Side-chain replacements in a minibinder against a bacterial Ig-like protein

The starting design was a 64-residue minibinder that laid a helix and a strand against a bacterial Ig-like domain-containing protein from Bacilli. Every structure and effect reported here was computed by a predictive model, not measured.

Target: SAIDKDGNPVDFKDVTVEGTVDTTKAGTYEVTYSYDGVTSKATITVKAIQTAVNVHDSTIYVESDWKASDNFDSAIDKDGNPVDFKDVTVEGTVDTTKAGTYEVTYSYDGVTSKATITVKAIQTAVNVHDSTLYIGTEWKAS

Starting design: MLLLTKEQAQKLAQEILEEAEKIMAEYLKQGKNSSLTIEIEEVDKKKGLYKVTYSMKEVENENN

Folding the sequences together gives this model.
């Protein structure tokens, strides 16, 4: 339909759109809309928020010393700047006296990462090359 | 907060853009510019989960 001066409906299926947006790539995009000589611009900003908490899994033996910083690699704020571990929230515990699998959660600014810490009992290899395995049994007791 | 795979986040970002097009066309009727920001954040790297947020506004310019 025709444009009127009071902004009454125009059939916007006839609006020309120039410009493209790739929502998979961070960047700033401009799209121009036009109809019958009237134009407007839309600015589309696609941001990849850089906040990150990087941790790693580990395996330790029963009675090892452990602290939360052992599994922490780095944290980065929304602008890409480093974040000190003291500012990272840590939830979860590791019972170093008991074999098992433990999960510790590291968080910063709503971003989380989980580290799995496996605590293993000390295991003695009993597959020796001589014909007697009794020594292997004594090692287990030590 | 809605946690999404990468493919789901990309699809949602595209759907947000498509719905925003209708609003941008309305701003054309008013002779006004607009701004859309889509923020995509990986919130769980181990599971590959993302959060998508957006905001849209009328852009003030000297012709308004």
């Amino acid at each position: 339909s025709a444009i009127d001066k009071d902004g009454n409906p125009v059939d916007f299926k006839d609006v020309t759109v120039e410009g493209t947006v790739d929502t998979t790539k961070a960047g700033t995009y401009e799209v121009t809309y036009s109809y019958d000589g009237v134009t407007s611009k839309a600015t589309i900003t696609v941001k990849a928020i850089q906040t990150a908490v990087n941790v790693h899994d580990s395996t330790i033996y029963v009675e090892s010393d452990w602290k939360a910083s052992d599994n922490f690699d780095s944290a980065i704020d929304k602008d890409g700047n480093p974040v000190d571990f003291k500012d990272v929230t840590v939830e979860g515990t590791v019972d170093t006296t008991k074999a098992g699998t433990y999960e510790v959660t590291y968080s910063y600014d709503g971003v989380t990462s989980k580290a799995t810490i496996t605590v293993k009992a000390i295991q003695t290899a009993v597959n020796v090359h001589d014909s007697t395995l009794y020594i292997g049994t004594e090692w287990k007791a030590s | 907060m809605l946690l999404l795979t990468k493919e789901q986040a990309q699809k949602l970002a595209q759907e947000i853009l498509e719905e925003a097009e209708k609003i941008m066309a309305e701003y054309l009727k008013q002779g006004k510019n607009s701004s859309l920001t889509i923020e995509i954040e990986e919130v769980d790297k181990k599971k590959g989960l993302y959060k998508v947020t957006y905001s849209m506004k009328e852009v003030e310019n000297e012709n308004n």

The binder's strand paired with target residues K41 to I49 through the backbones of S34, L36, I38 and I40, and its V43 bonded to the backbone of target T112. On the helix, L17 rested on target V21 and T23, while M24 and L28 covered the surface around target Y33. Each mutant was compared with the parent sequence, the best design up to that point, and only a predicted improvement was carried forward. All replacements were in the binder.

I38D was evaluated for binding, and the prediction was strongly unfavorable. I38 had paired with the backbone of target T45 and K47, whereas the mutant could not be placed reliably. Aspartate is a poor strand former and is costly to shield from water, which may have undone the pairing.

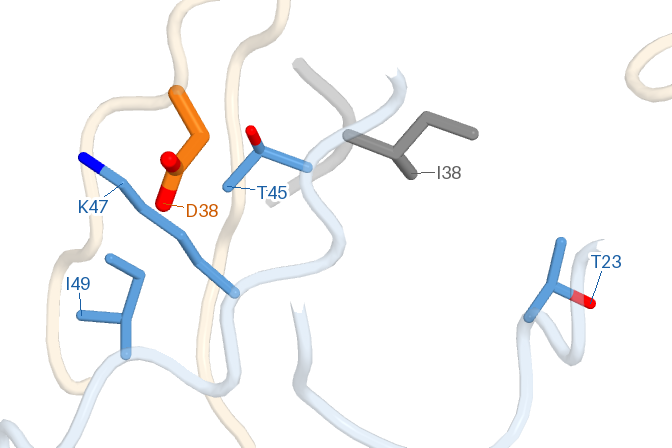
I38D is laid onto the parent's pose near target T23, T45, K47 and I49, with the old side chain gray, the new one orange and the target's residues blue. Throughout, dashed lines are the polar contacts of just the one model drawn; some don't hold up in repeat predictions, and the text doesn't count them.

The E21F+A25E+E41Q mutant was predicted to keep about the parent's affinity. F21 lay more fully against target Y33, E25 still met target F12, and Q41 kept target I49 but left V111. These small changes may have offset one another.

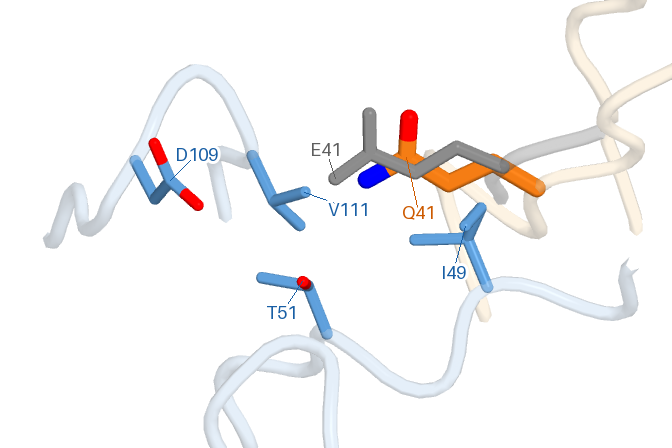
E41Q is shown with target I49, T51, D109 and V111.

Modelled affinity after V43F stood below that of the parent sequence. Valine had rested on target V111 and bonded to T112, while phenylalanine only grazed target G110 and V111. The ring probably fitted too poorly to let the backbones meet.

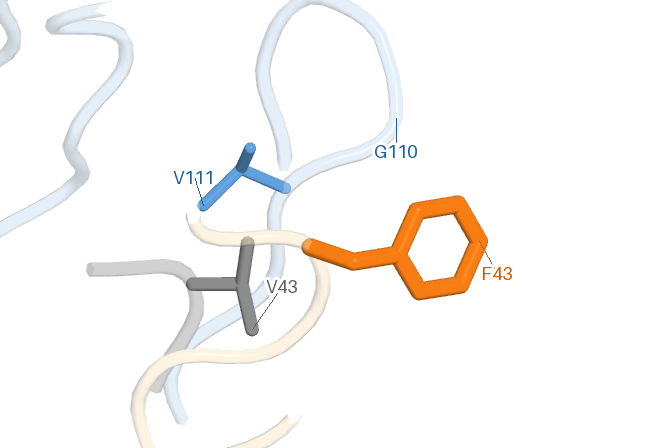
V43F is shown with target G110 and V111.

S34M was expected to leave binding essentially unchanged. The backbone bonds to target K41 and T43 survived and methionine reached target A42, but binder M24 lost target I44. This position seemed to contribute mainly through its backbone.

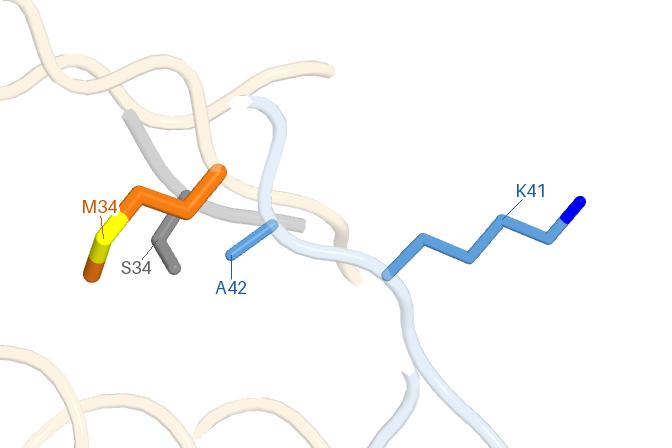
S34M appears beside target K41 and A42.

For M24I, the computed verdict was neutral. Isoleucine kept methionine's contacts with target Y33 and A42 but did not reach I44. A shorter hydrophobic side chain apparently covered enough of this patch.

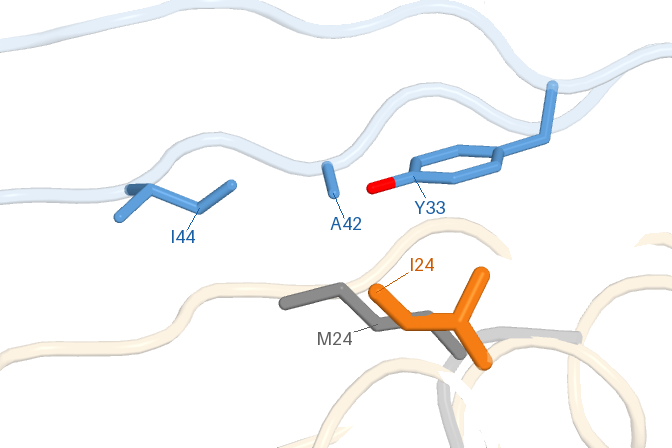
M24I is drawn with target Y33, A42 and I44.

The L36V mutant was predicted to lose much of its affinity. Leucine had paired with target T43 and T45 while leaning on I44, and the mutant had no dependable placement. Valine normally suits strands, so its shorter reach toward target I44 was a plausible cause.

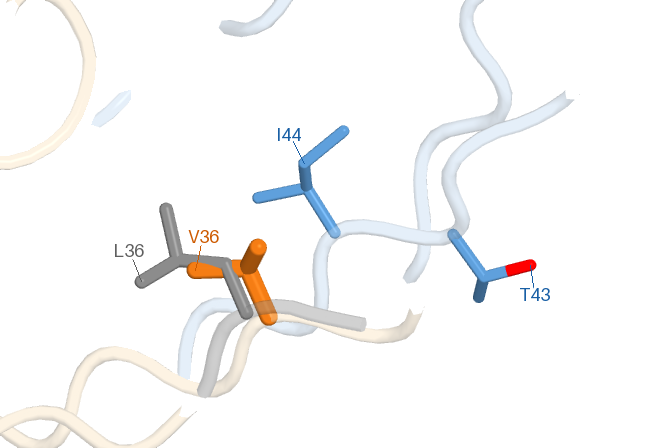
L36V is shown with target T43 and I44.

After E39I, computed affinity fell below the parent's. Glutamate had lain along target K47 and I49, whereas isoleucine met only K47, and binder E41 lost target V111. A long, flexible acid may have suited the space beside the target's lysine better than a branched hydrocarbon.

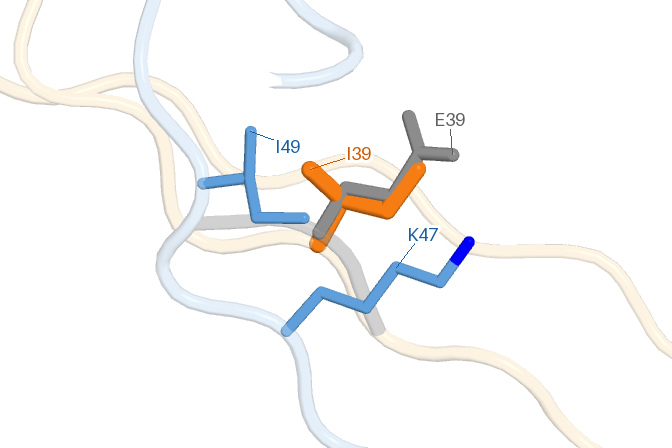
E39I appears beside target K47 and I49.

K32T+L36F+I40V was expected to weaken binding. T32 gained a backbone hydrogen bond to target S40, and F36 preserved leucine's contacts. However, V40 lacked the backbone bonds that I40 had made with target K47 and I49, and binder V43 let go of target T112. Fraying at this end of the strand could explain the loss, though no single replacement could be blamed.

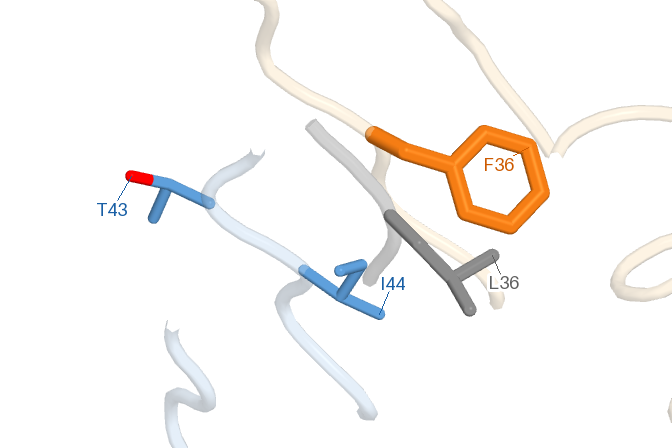
L36F is drawn with target T43 and I44.

The prediction for T37Q was neutral. Threonine had rested on target K47, while glutamine only brushed target T45 and K47, and binder E39 also slipped off that lysine. Close side-chain contact at position 37 therefore seemed dispensable.

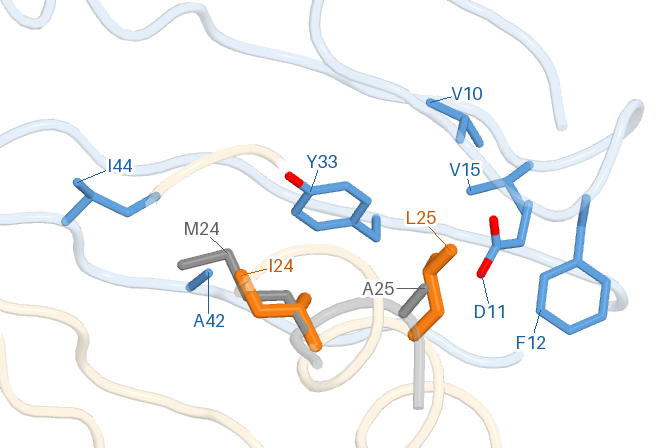
T37Q is shown with target T45 and K47.

That account of the strand skipped ahead of one mutant, M24I+A25L+D44G, which came just before T37Q and was predicted to keep about the parent's affinity. I24 again missed target I44, while L25 added target V15 to alanine's contact with F12. G44 gave up aspartate's faint contact with target T112, and binder V43 lost its backbone bond there. Gains on the helix may have balanced a looser strand.

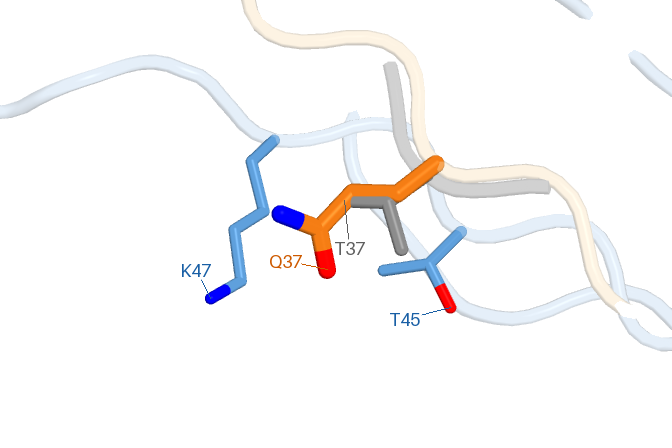
T37Q appears beside target T45 and K47.

Modelled affinity after E39D stood below that of the parent sequence. Aspartate kept target K47 but missed I49, and binder I40 and E41 also lost their hold on target I49. Since the charge was conserved, this result and E39I together suggested that glutamate's length mattered.

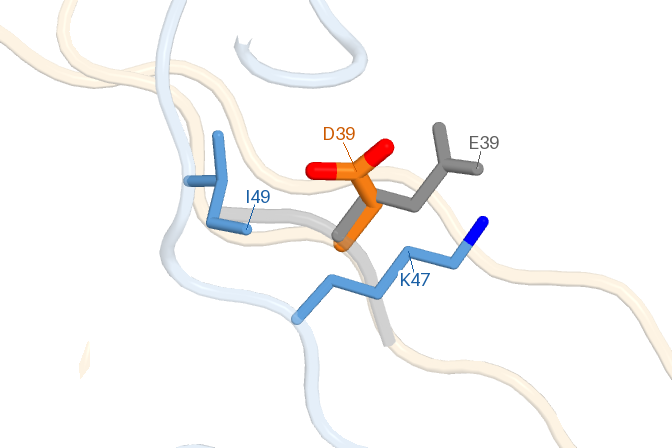
E39D is drawn with target K47 and I49.

A25R was expected to strengthen binding. Alanine had touched target F12, whereas arginine lay against target Y33, and binder K32 gained a backbone hydrogen bond to target S40. Arginine's long chain and flat, charged tip suit aromatic rings, a likely source of the gain. This mutant became the parent sequence.

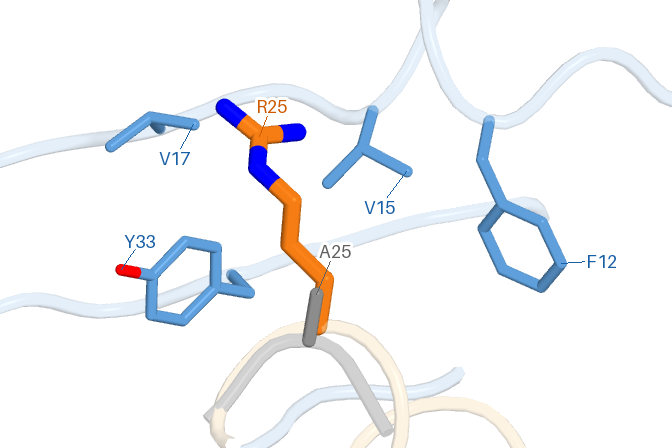
A25R is shown with target F12, V15, V17 and Y33.

For I38F+E41I+V43Y, the computed verdict was unfavorable. F38 kept its backbone bonds and added contact with target I44 and V46. However, I41 lost target V111 and a hydrogen bond that glutamate had made to T51, and Y43 lost the bond to target T112. As with V43F, a ring at position 43 may have been at fault, although it was not isolated here.

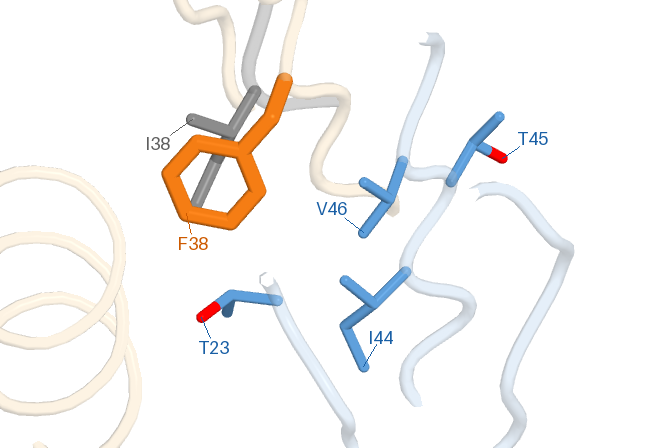
I38F appears beside target T23, I44, T45 and V46.

The L17F+L28P+E41K mutant was predicted to gain affinity. F17 kept target V21 and T23 and extended to I44. P28 gave up target V15, V38 and T39 but sat against Y33, S34, Y35 and S40. K41 still lay on target I49 and V111 and now formed a salt bridge with D109 and a hydrogen bond to its backbone. Wider hydrophobic cover and a complementary charge were both plausible contributors, and all three replacements entered the parent sequence together.

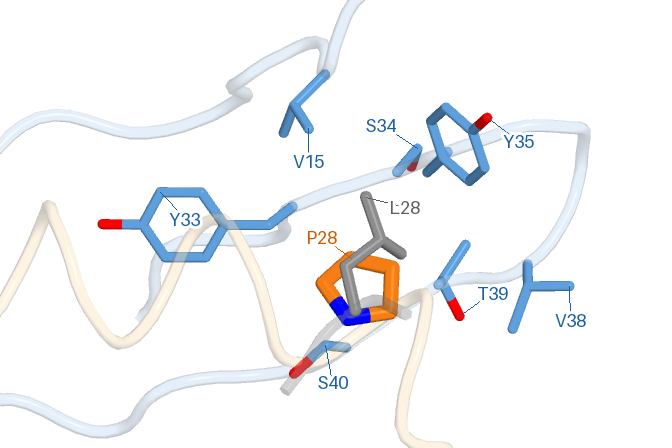
L28P is drawn with target V15, Y33, S34, Y35, V38, T39 and S40.

Computed affinity after F17I+S34D+L36F stood far below the parent's. In the parent, F17 and L36 had both met target I44, and S34 had paired with target K41 and T43. The mutant could not be positioned with confidence, so no new contacts explained the loss. Altered packing around target I44, or another aspartate in the paired strand, might have been responsible.

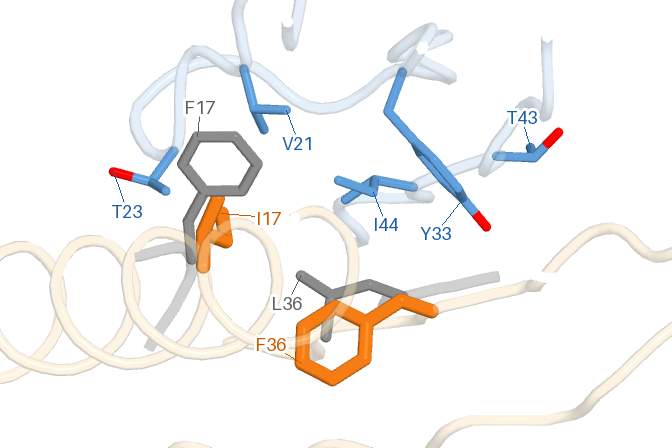
F17I and L36F are shown with target V21, T23, Y33, T43 and I44.

S35T was expected to weaken binding. Serine and threonine each only grazed target T43. Elsewhere, binder M24 lost target I44 and binder K46 gained a bond to target K114, so the contacts offered no clear explanation.

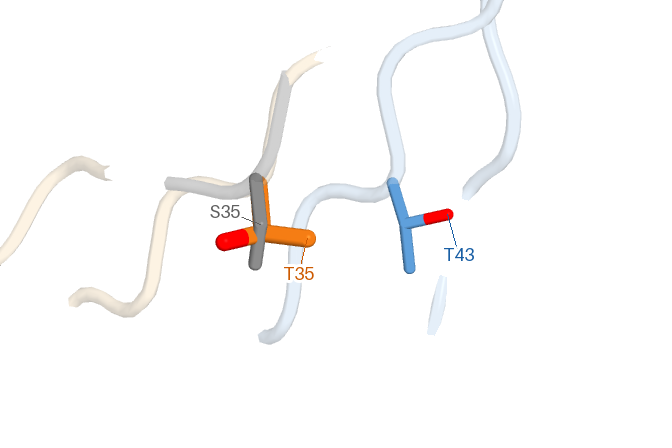
S35T appears beside target T43.

K46N was evaluated for binding, and the prediction was favorable. This loop lysine had no lasting contact in the parent, whereas asparagine hydrogen-bonded to the backbone of target K114. Binder V43 and K45 also gained backbone bonds to target T112. A short, neutral side chain probably settled more easily beside the target's lysine, and the replacement was kept.

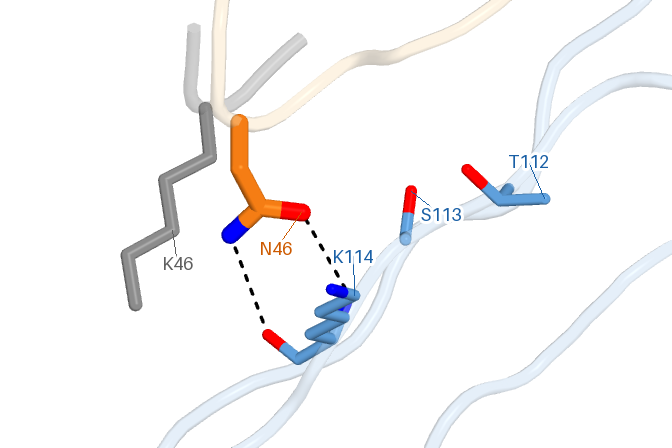
K46N is drawn with target T112, S113 and K114.

The best design overall carried L17F+A25R+L28P+E41K+K46N. It was predicted to bind far better than the starting design, with a confidently modelled interface.

Final design: MLLLTKEQAQKLAQEIFEEAEKIMREYPKQGKNSSLTIEIKEVDKNKGLYKVTYSMKEVENENN

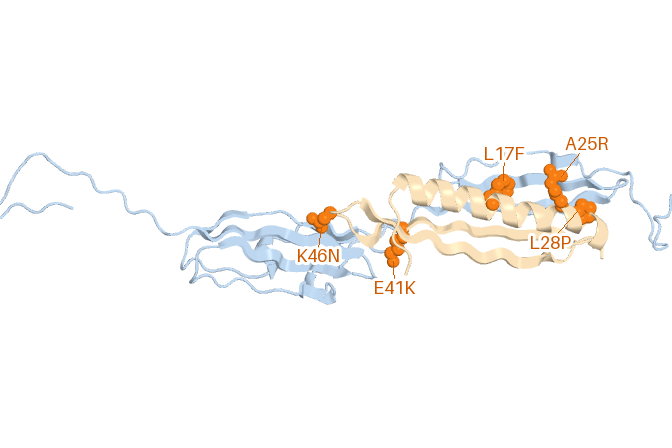
The final complex is shown with the target pale blue, the binder pale orange and the side chains that differ from the start as orange spheres.

The predictions favored a binder whose strand paired with target K41 to I49 through positions 34, 36, 38 and 40, and with target T112 through positions 43 and 45. Along it, they favored leucine at 36, isoleucine at 38 and 40, the length of glutamate at 39, a compact valine at 43 and a neutral asparagine in the following loop at 46. On the helix, they favored arginine at 25 against target Y33 and accepted either methionine or isoleucine at 24. Phenylalanine at 17, proline at 28 and a lysine at 41 facing target D109 were favored as a set. The predictions argued against aspartate at 38, shorter side chains at 36 or 39, threonine at 35 and aromatic rings at 43.